An acidic surface poses a chemical problem for a binder: its carboxylates are well hydrated, and covering them costs energy unless they find new partners. This site, on a YubB ferredoxin-like domain-containing protein from Sphingomonadales, mixes aspartates and glutamates with aromatic and aliphatic side chains.

Target sequence: MADYYTQGSFAFTCSHAEMALIEEAFQASHDLENGDTPSQPTPEFLAAFPPTSPDDPWSGFVTLFDDPEFPSFGVEFEGGNTLDQPGVSTVSMWSMIDFQPAALAALIHRCCQETVRQAPIGFEFGFSCSRARRDGFGGGWCAVFADRIEIETTRQALSLALEGGIL

Starting 75-residue minibinder: KFREYLRAAIEELEENPDAERLQVRFRDEDGEELEMEVNAEDYRNDPERFERKFRAKYRQVRKQGIFELTEIEPR

Computed backbone of the complex, before any changes:
Amino acid sequence: MADYYTQGSFAFTCSHAEMALIEEAFQASHDLENGDTPSQPTPEFLAAFPPTSPDDPWSGFVTLFDDPEFPSFGVEFEGGNTLDQPGVSTVSMWSMIDFQPAALAALIHRCCQETVRQAPIGFEFGFSCSRARRDGFGGGWCAVFADRIEIETTRQALSLALEGGIL
Amino acid sequence: KFREYLRAAIEELEENPDAERLQVRFRDEDGEELEMEVNAEDYRNDPERFERKFRAKYRQVRKQGIFELTEIEPR
């Protein structure tokens, strides 16, 4: 049986406050995917992820995911202060297996507004397969702006090119 | 639940040290069955990598519908 992978690795800088939101989001993701109730969310978290149901403080956060009942980013996450710039955090996210580009782009958009207003944050991702399957390969990129997220894949670009392009 | 199913798979591998793989079976409310296969060597070499692979496979099961674990068979 073939295994299908989505892969990515990237880093960016953000404020300590944005880092704290990202850390809270990863903790909430971990608790929720395990069927645990997370700690009461901070006011900052609720502002970033406004509930869609008044009875569930997490109802806005889980909309980041294709499957709100399995709210996993699928990545390893590491953050810390940079010694070169006080008040700035460096954030790294990566996976060789289960990288979730759309959820990660939405996370950055909701948590990192101050940073993306200064400059957009972007990253690439790849698809691979344990066998040489026709549908097993490709990639794409995400770009997160203050007002929008752009996601493009090599499959979309190829499909467009085969239809005669944008001419 | 993901963590429950992962724990059950790990327990099965620990109880069957000679197994090369597990067949992990699920059933939905209509009786439709799904199977995923996990590699025992992944667990024995790198438990964290095994968890990541298990998570990715479980995500694919979730895309097919609402399924519950019914059986884990060592092979």

The binder approached mainly through helix 3, with some contact from helix 1. Each round made replacements in the parent sequence, the best binder up to that point. All structures were computed, and every effect was judged from the modelled interface rather than measured.

## Round 1: positions 52 and 62

The replacements p.Arg52Ser and p.Arg62Tyr removed two helix 3 arginines. Arg52 had formed a salt bridge with target Glu76, and Arg62 with target Asp67 and Glu69. Predicted binding was far weaker, and the parent stayed. No reliable pose emerged. Neither new side chain carries a charge to pair with those acids, although the two effects could not be separated.

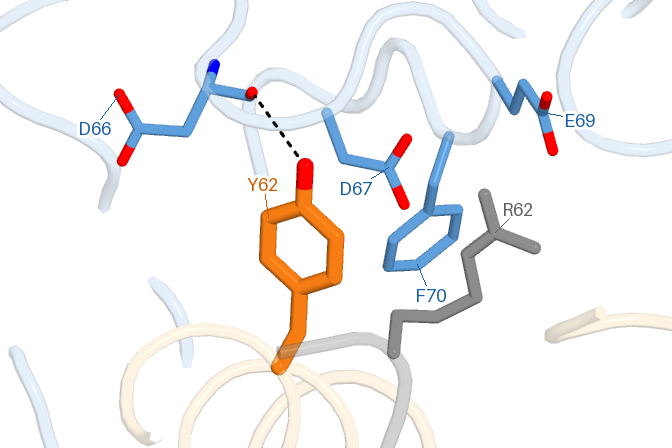
Binder p.Arg62Tyr near target Asp67, Glu69 and Phe70, with the old side chain gray, the new one orange and target residues blue. In every panel, a dashed line is a polar contact in that particular model; a bond that most other predictions lack is treated as absent in the text.

## Round 2: positions 2, 55 and 59

Next came p.Phe2Leu, p.Arg55Asn and p.Arg59Phe. All three original residues lay against target Phe70. Arg55 also paired with target Glu33, while Arg59 engaged target Ser72, Asp98 and Gln100. The predicted effect was strongly negative, and the set was dropped. The complex could not be placed confidently, perhaps because arginine offers both charge and a long packing surface, a combination neither asparagine nor phenylalanine supplies.

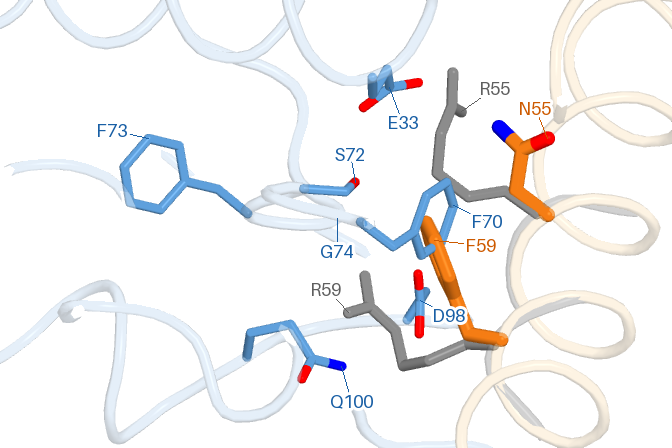
Binder p.Arg59Phe and p.Arg55Asn, overlaid on the parent pose, near target Glu33, Phe70, Ser72 and Asp98.

## Round 3: positions 53 and 58

In helix 3, p.Lys53Thr changed a residue that only grazed target Asp3, Tyr5 and Ile97, while p.Tyr58Phe removed the hydroxyl from a ring resting on target Phe70. The pair was predicted to diminish binding and was discarded. With the pose uncertain, contacts offered no explanation, though threonine's β-branch is generally unfavorable in a helix.

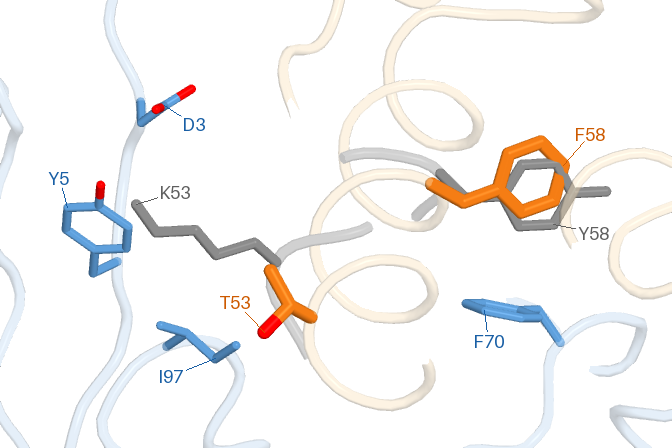
Binder p.Lys53Thr and p.Tyr58Phe near target Asp3, Tyr5, Phe70 and Ile97.

## Round 4: positions 53, 55 and 56

This round combined p.Lys53Glu, p.Arg55Tyr and p.Ala56Asp. Lys53 was a marginal contact, Arg55 engaged target Glu33 and Phe70, and Ala56 sat against target Asp98. These changes were expected to hurt badly, so the parent remained. There was no dependable pose, but removing positive charges and adding carboxylates opposite an acidic surface plausibly caused repulsion.

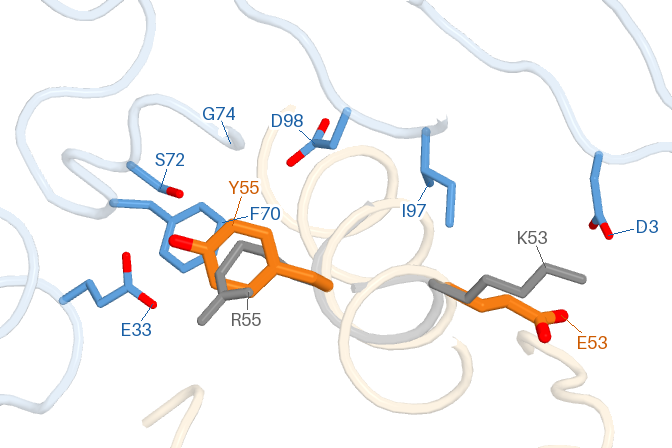
Binder p.Arg55Tyr and p.Lys53Glu, overlaid on the parent pose, near target Asp3, Glu33, Phe70 and Asp98.

## Round 5: positions 52 and 53

With p.Arg52Ala and p.Lys53Leu, the binder exchanged its partner for target Glu76 and the lysine skirting target Ile97. Predicted binding was stronger, and this became the parent sequence. Both new residues packed against Ile97, and binder Arg55 gained a hydrogen bond to target Ser72. Nonpolar contact apparently outweighed the lost salt bridge, which suggested that Arg62 had been the costlier loss in round 1.

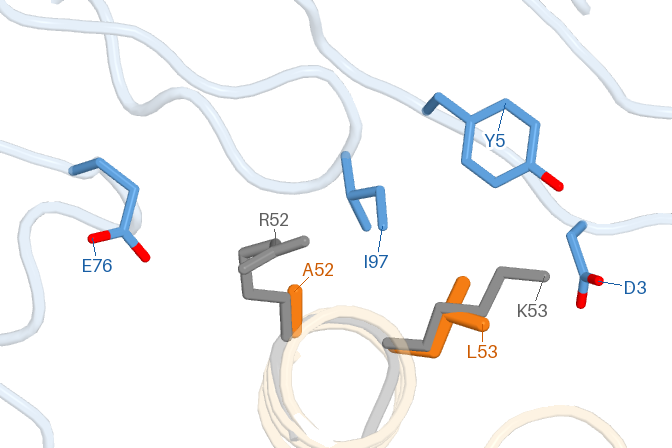
Binder p.Lys53Leu and p.Arg52Ala near target Asp3, Tyr5, Glu76 and Ile97.

## Round 6: positions 3, 48 and 60

In helix 1, p.Arg3Phe changed a residue touching target Asn34. In helix 3, p.Glu48Lys and p.Gln60Arg changed residues without lasting target contacts. Together they were predicted to boost binding, and all were kept. Phe3 spread across target His30, Glu33 and Asn34, Lys48 restored a salt bridge to target Glu76, and Arg60 packed on target Tyr4 and hydrogen-bonded to its backbone. Any of these could have offset the hydrogen bond lost between binder Arg59 and target Ser72.

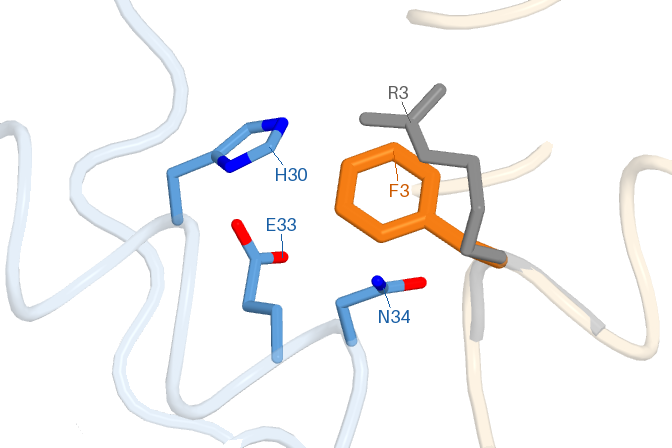
Binder p.Arg3Phe near target His30, Glu33 and Asn34.

## Round 7: positions 3, 49, 55 and 57

The replacements were p.Phe3Gln, p.Arg49Ile, p.Arg55Lys and p.Lys57Tyr. Phe3 had covered the target helix, Arg49 touched target Ile97, Arg55 reached target Glu33, Phe70, Ser72 and Asp98, and Lys57 paired with target Asp3. The predicted effect was negative, and none was retained. Ile49 still touched Ile97, but Gln3 reached only Asn34, Lys55 lost Asp98, and Tyr57 traded the salt bridge for a hydrogen bond and packing. Binder Glu51 also came near target Glu33. Reduced coverage and poorer charge matching probably both contributed.

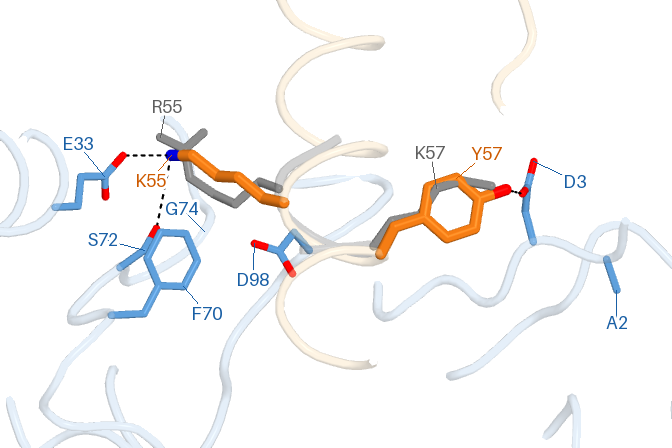
Binder p.Arg55Lys and p.Lys57Tyr near target Asp3, Glu33, Phe70 and Asp98.

## Round 8: positions 3, 57, 60 and 62

Here p.Phe3Leu, p.Lys57Arg, p.Arg60Ile and p.Arg62Phe altered the contacts with the target helix, Asp3, Tyr4 and Asp67, respectively. Predicted binding fell sharply, leaving the parent in place. No trustworthy pose was obtained. As in round 1, an aromatic at binder position 62 could not supply a salt bridge, but the other replacements may have shared the cost.

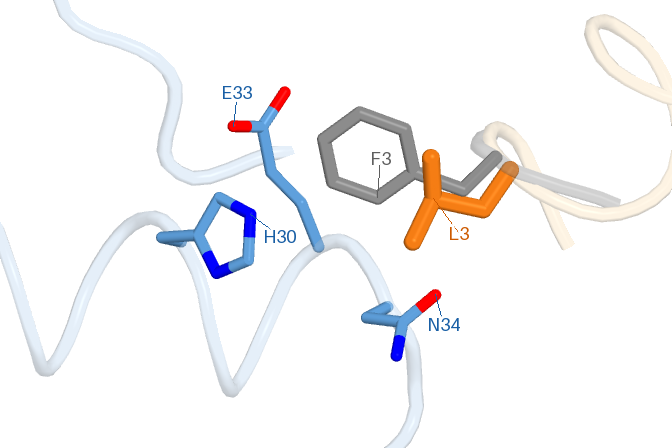
Binder p.Phe3Leu, overlaid on the parent pose, near target His30, Glu33 and Asn34.

## Round 9: positions 48, 53 and 56

Helix 3 received p.Lys48Phe, p.Leu53Met and p.Ala56Val. Lys48 had paired with target Glu76, Leu53 touched target Tyr5 and Ile97, and Ala56 touched target Asp98. The combination was expected to hurt and was set aside. Met53 additionally reached target Asp3 and Val56 reached Ile97, but Phe48 found no stable partner. The missing salt bridge, or valine's poor helix propensity, may have outweighed the added packing.

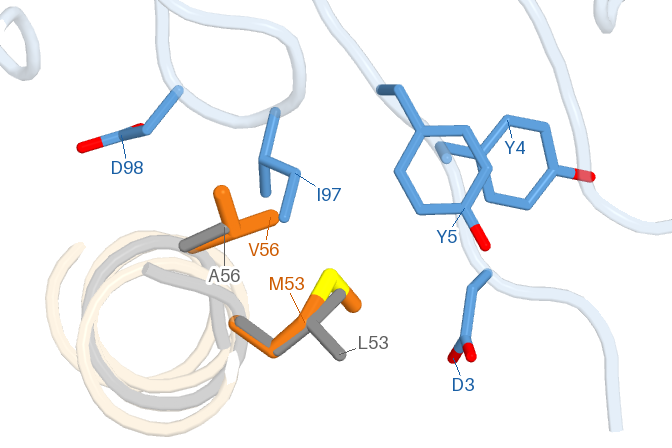
Binder p.Leu53Met and p.Ala56Val near target Asp3, Tyr5, Ile97 and Asp98.

## Round 10: positions 2 and 55

While p.Phe2Tyr added a hydroxyl to a ring touching target Phe70, p.Arg55Glu reversed the charge paired with target Glu33. Predicted binding was weaker, and the parent stood. Both residues still contacted Phe70, and Glu55 kept the hydrogen bond to target Ser72. Its carboxylate, however, lay near target Glu33 and Asp98, making repulsion the likely cause.

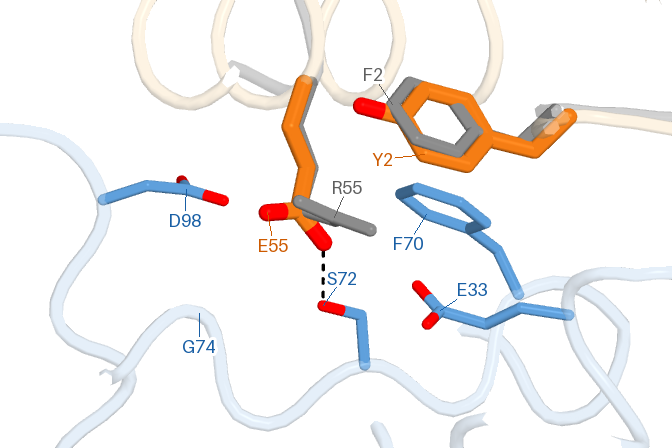
Binder p.Arg55Glu and p.Phe2Tyr near target Glu33, Phe70, Ser72 and Asp98.

## Round 11: positions 1, 11 and 66

At the N-terminus, p.Lys1Arg changed a residue just brushing target Glu33. It came with p.Glu11Ala in helix 1 and p.Ile66Ala in a loop, both without steady target contacts. The predicted effect was positive, and all three entered the parent sequence. Binder Arg1 and Phe2 now formed backbone hydrogen bonds with the backbone of Glu33, and binder Arg7 hydrogen-bonded to target Asn34. Helix 1 seemed better seated, though no single replacement could be credited.

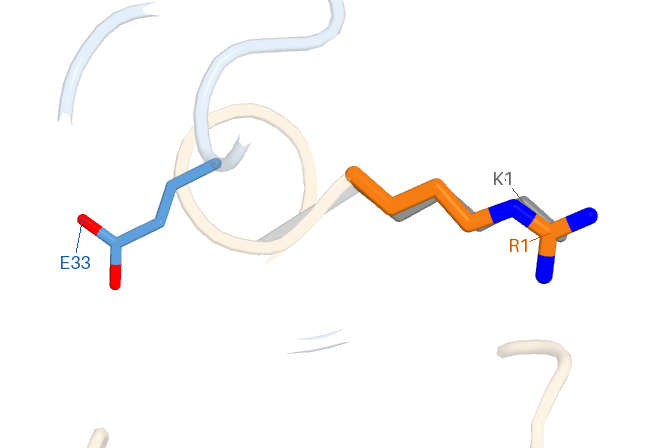
Binder p.Lys1Arg near target Glu33.

## Round 12: positions 26 and 28

Both p.Phe26Ala and p.Asp28Thr fell in strand 1, where neither original residue held a target contact. They were predicted to diminish binding and were not kept. The new residues also stayed off the interface, yet binder Phe2 lost its backbone bond to target Glu33. Removing a large aromatic may have loosened the fold supporting helix 1.

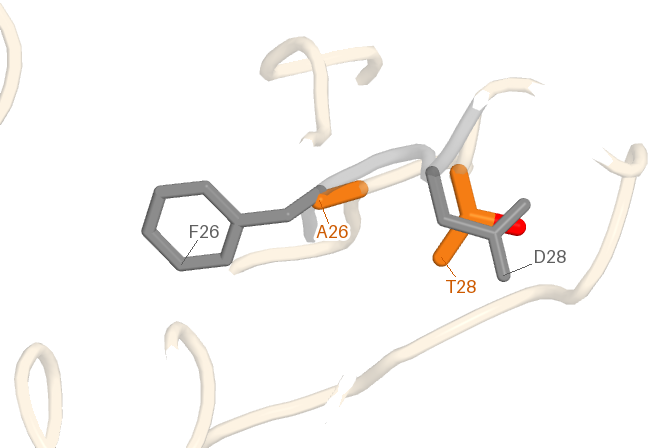
Binder p.Phe26Ala and p.Asp28Thr, with no target residue close enough to be drawn.

## Round 13: positions 2 and 59

The replacements p.Phe2Trp and p.Arg59Leu involved two neighbors of target Phe70. Phe2 also bonded to the backbone of target Glu33, and Arg59 engaged target Asp98, Gln100 and the Ser72 backbone. Much weaker binding was predicted, so the parent was retained. As in round 2, which changed both positions too, the pose was unresolved. Leucine cannot reproduce arginine's polar bonds, and tryptophan may have been too bulky.

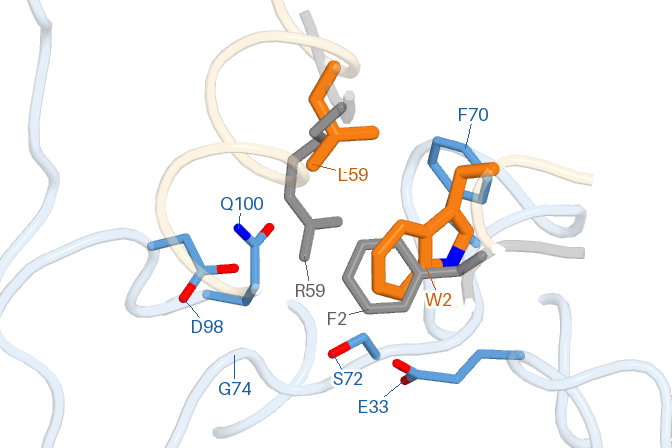
Binder p.Arg59Leu and p.Phe2Trp, overlaid on the parent pose, near target Glu33, Phe70, Ser72 and Asp98.

## Round 14: positions 2, 7, 52 and 58

This variant carried p.Phe2Asn, p.Arg7Ile, p.Ala52Ile and p.Tyr58Phe. Phe2 and Tyr58 had flanked target Phe70, Arg7 bonded to target Asn34, and Ala52 touched target Ile97. The set was expected to hurt considerably and was rejected. Asn2 and Ile52 kept their packing partners, but Ile7 and Phe58 disengaged, and the N-terminal backbone bonds to target Glu33 disappeared. New contacts elsewhere, including binder Arg60 with target Asp135, suggested a shifted pose that loosened helix 1.

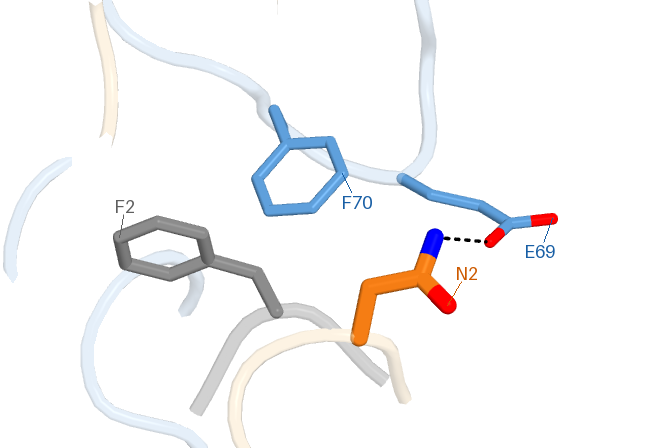
Binder p.Phe2Asn near target Glu69 and Phe70, with the old binder overlaid on the new pose.

## Round 15: positions 20, 44, 53 and 73

Here p.Leu53Met returned, changing the residue against target Tyr5 and Ile97, alongside p.Glu20Arg, p.Arg44Trp and p.Glu73Ile at positions off the interface. Predicted binding improved, and all four were carried forward. Met53 again extended to target Asp3, and binder Glu37 touched target Met1. Flexible methionine may suit this patch, in which case its companions caused the decline in round 9. The remote replacements, which made the binder less negative overall, could also have helped.

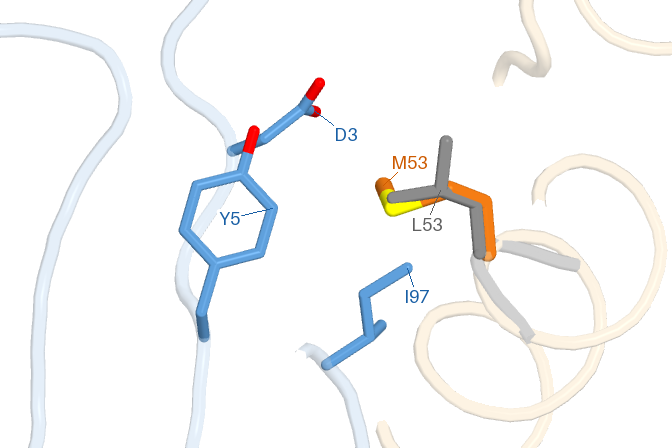
Binder p.Leu53Met near target Asp3, Tyr5 and Ile97.

## Round 16: positions 53, 56, 58 and 62

Helix 3 took p.Met53Ile, p.Ala56Tyr, p.Tyr58Phe and p.Arg62Asn. The original residues contacted, respectively, the target's Tyr5 and Ile97 patch, Asp98, Phe70, and the Asp67 and Glu69 pair. The predicted effect was heavily negative, and the parent was unchanged. Tyr56 made broad new contacts around target Tyr4 and Phe58 stayed on Phe70, but Ile53 held only Ile97, and Asn62 offered just a hydrogen bond to Asp67. Binder Arg7 and Arg49 also lost contacts. The bulky tyrosine may have displaced its neighbors, compounding the loss of salt bridges.

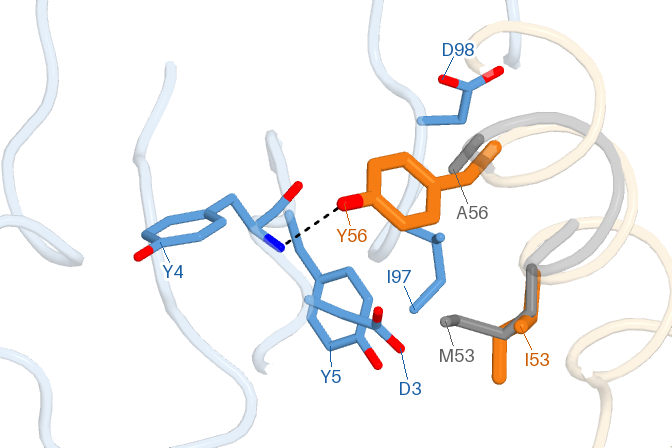
Binder p.Ala56Tyr and p.Met53Ile near target Asp3, Tyr4, Tyr5, Ile97 and Asp98.

## What the target wants

The best design came from round 15 and accumulated the changes from rounds 5, 6 and 11. Its modelled interface was confident, and its predicted binding was far stronger than that of the starting binder.

Final sequence: RFFEYLRAAIAELEENPDARRLQVRFRDEDGEELEMEVNAEDYWNDPKRFEAMFRAKYRRVRKQGAFELTEIIPR

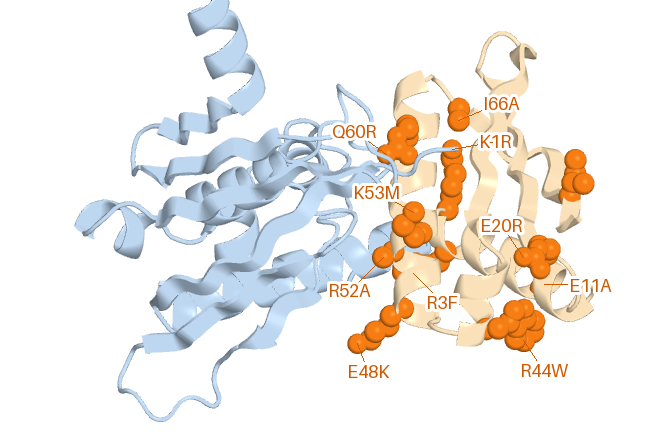
The final complex, with the target pale blue, the binder pale orange and side chains that differ from the start as orange spheres.

Replacements always came in groups, so single-position preferences remained inferences. The predictions favored positive charges along helix 3, with binder Lys48, Arg55, Lys57, Arg59 and Arg62 facing target Glu76, Glu33, Asp3, Asp98 and the Asp67 and Glu69 pair, respectively. Between these charges they favored nonpolar packing: small Ala52 and longer methionine or leucine at 53 against target Ile97, and small Ala56 against target Asp98.

Aromatic binder residues completed the interface, with Phe2 and Tyr58 on target Phe70 and Phe3 across the target helix, supported by backbone bonds to target Glu33 and by binder Arg7 on target Asn34. The predictions argued against acids on the contact face of helix 3, neutral residues at 59 or 62, β-branched residues at 53, added bulk at 56, phenylalanine at 58, and disturbing the supporting strand at 26 and 28.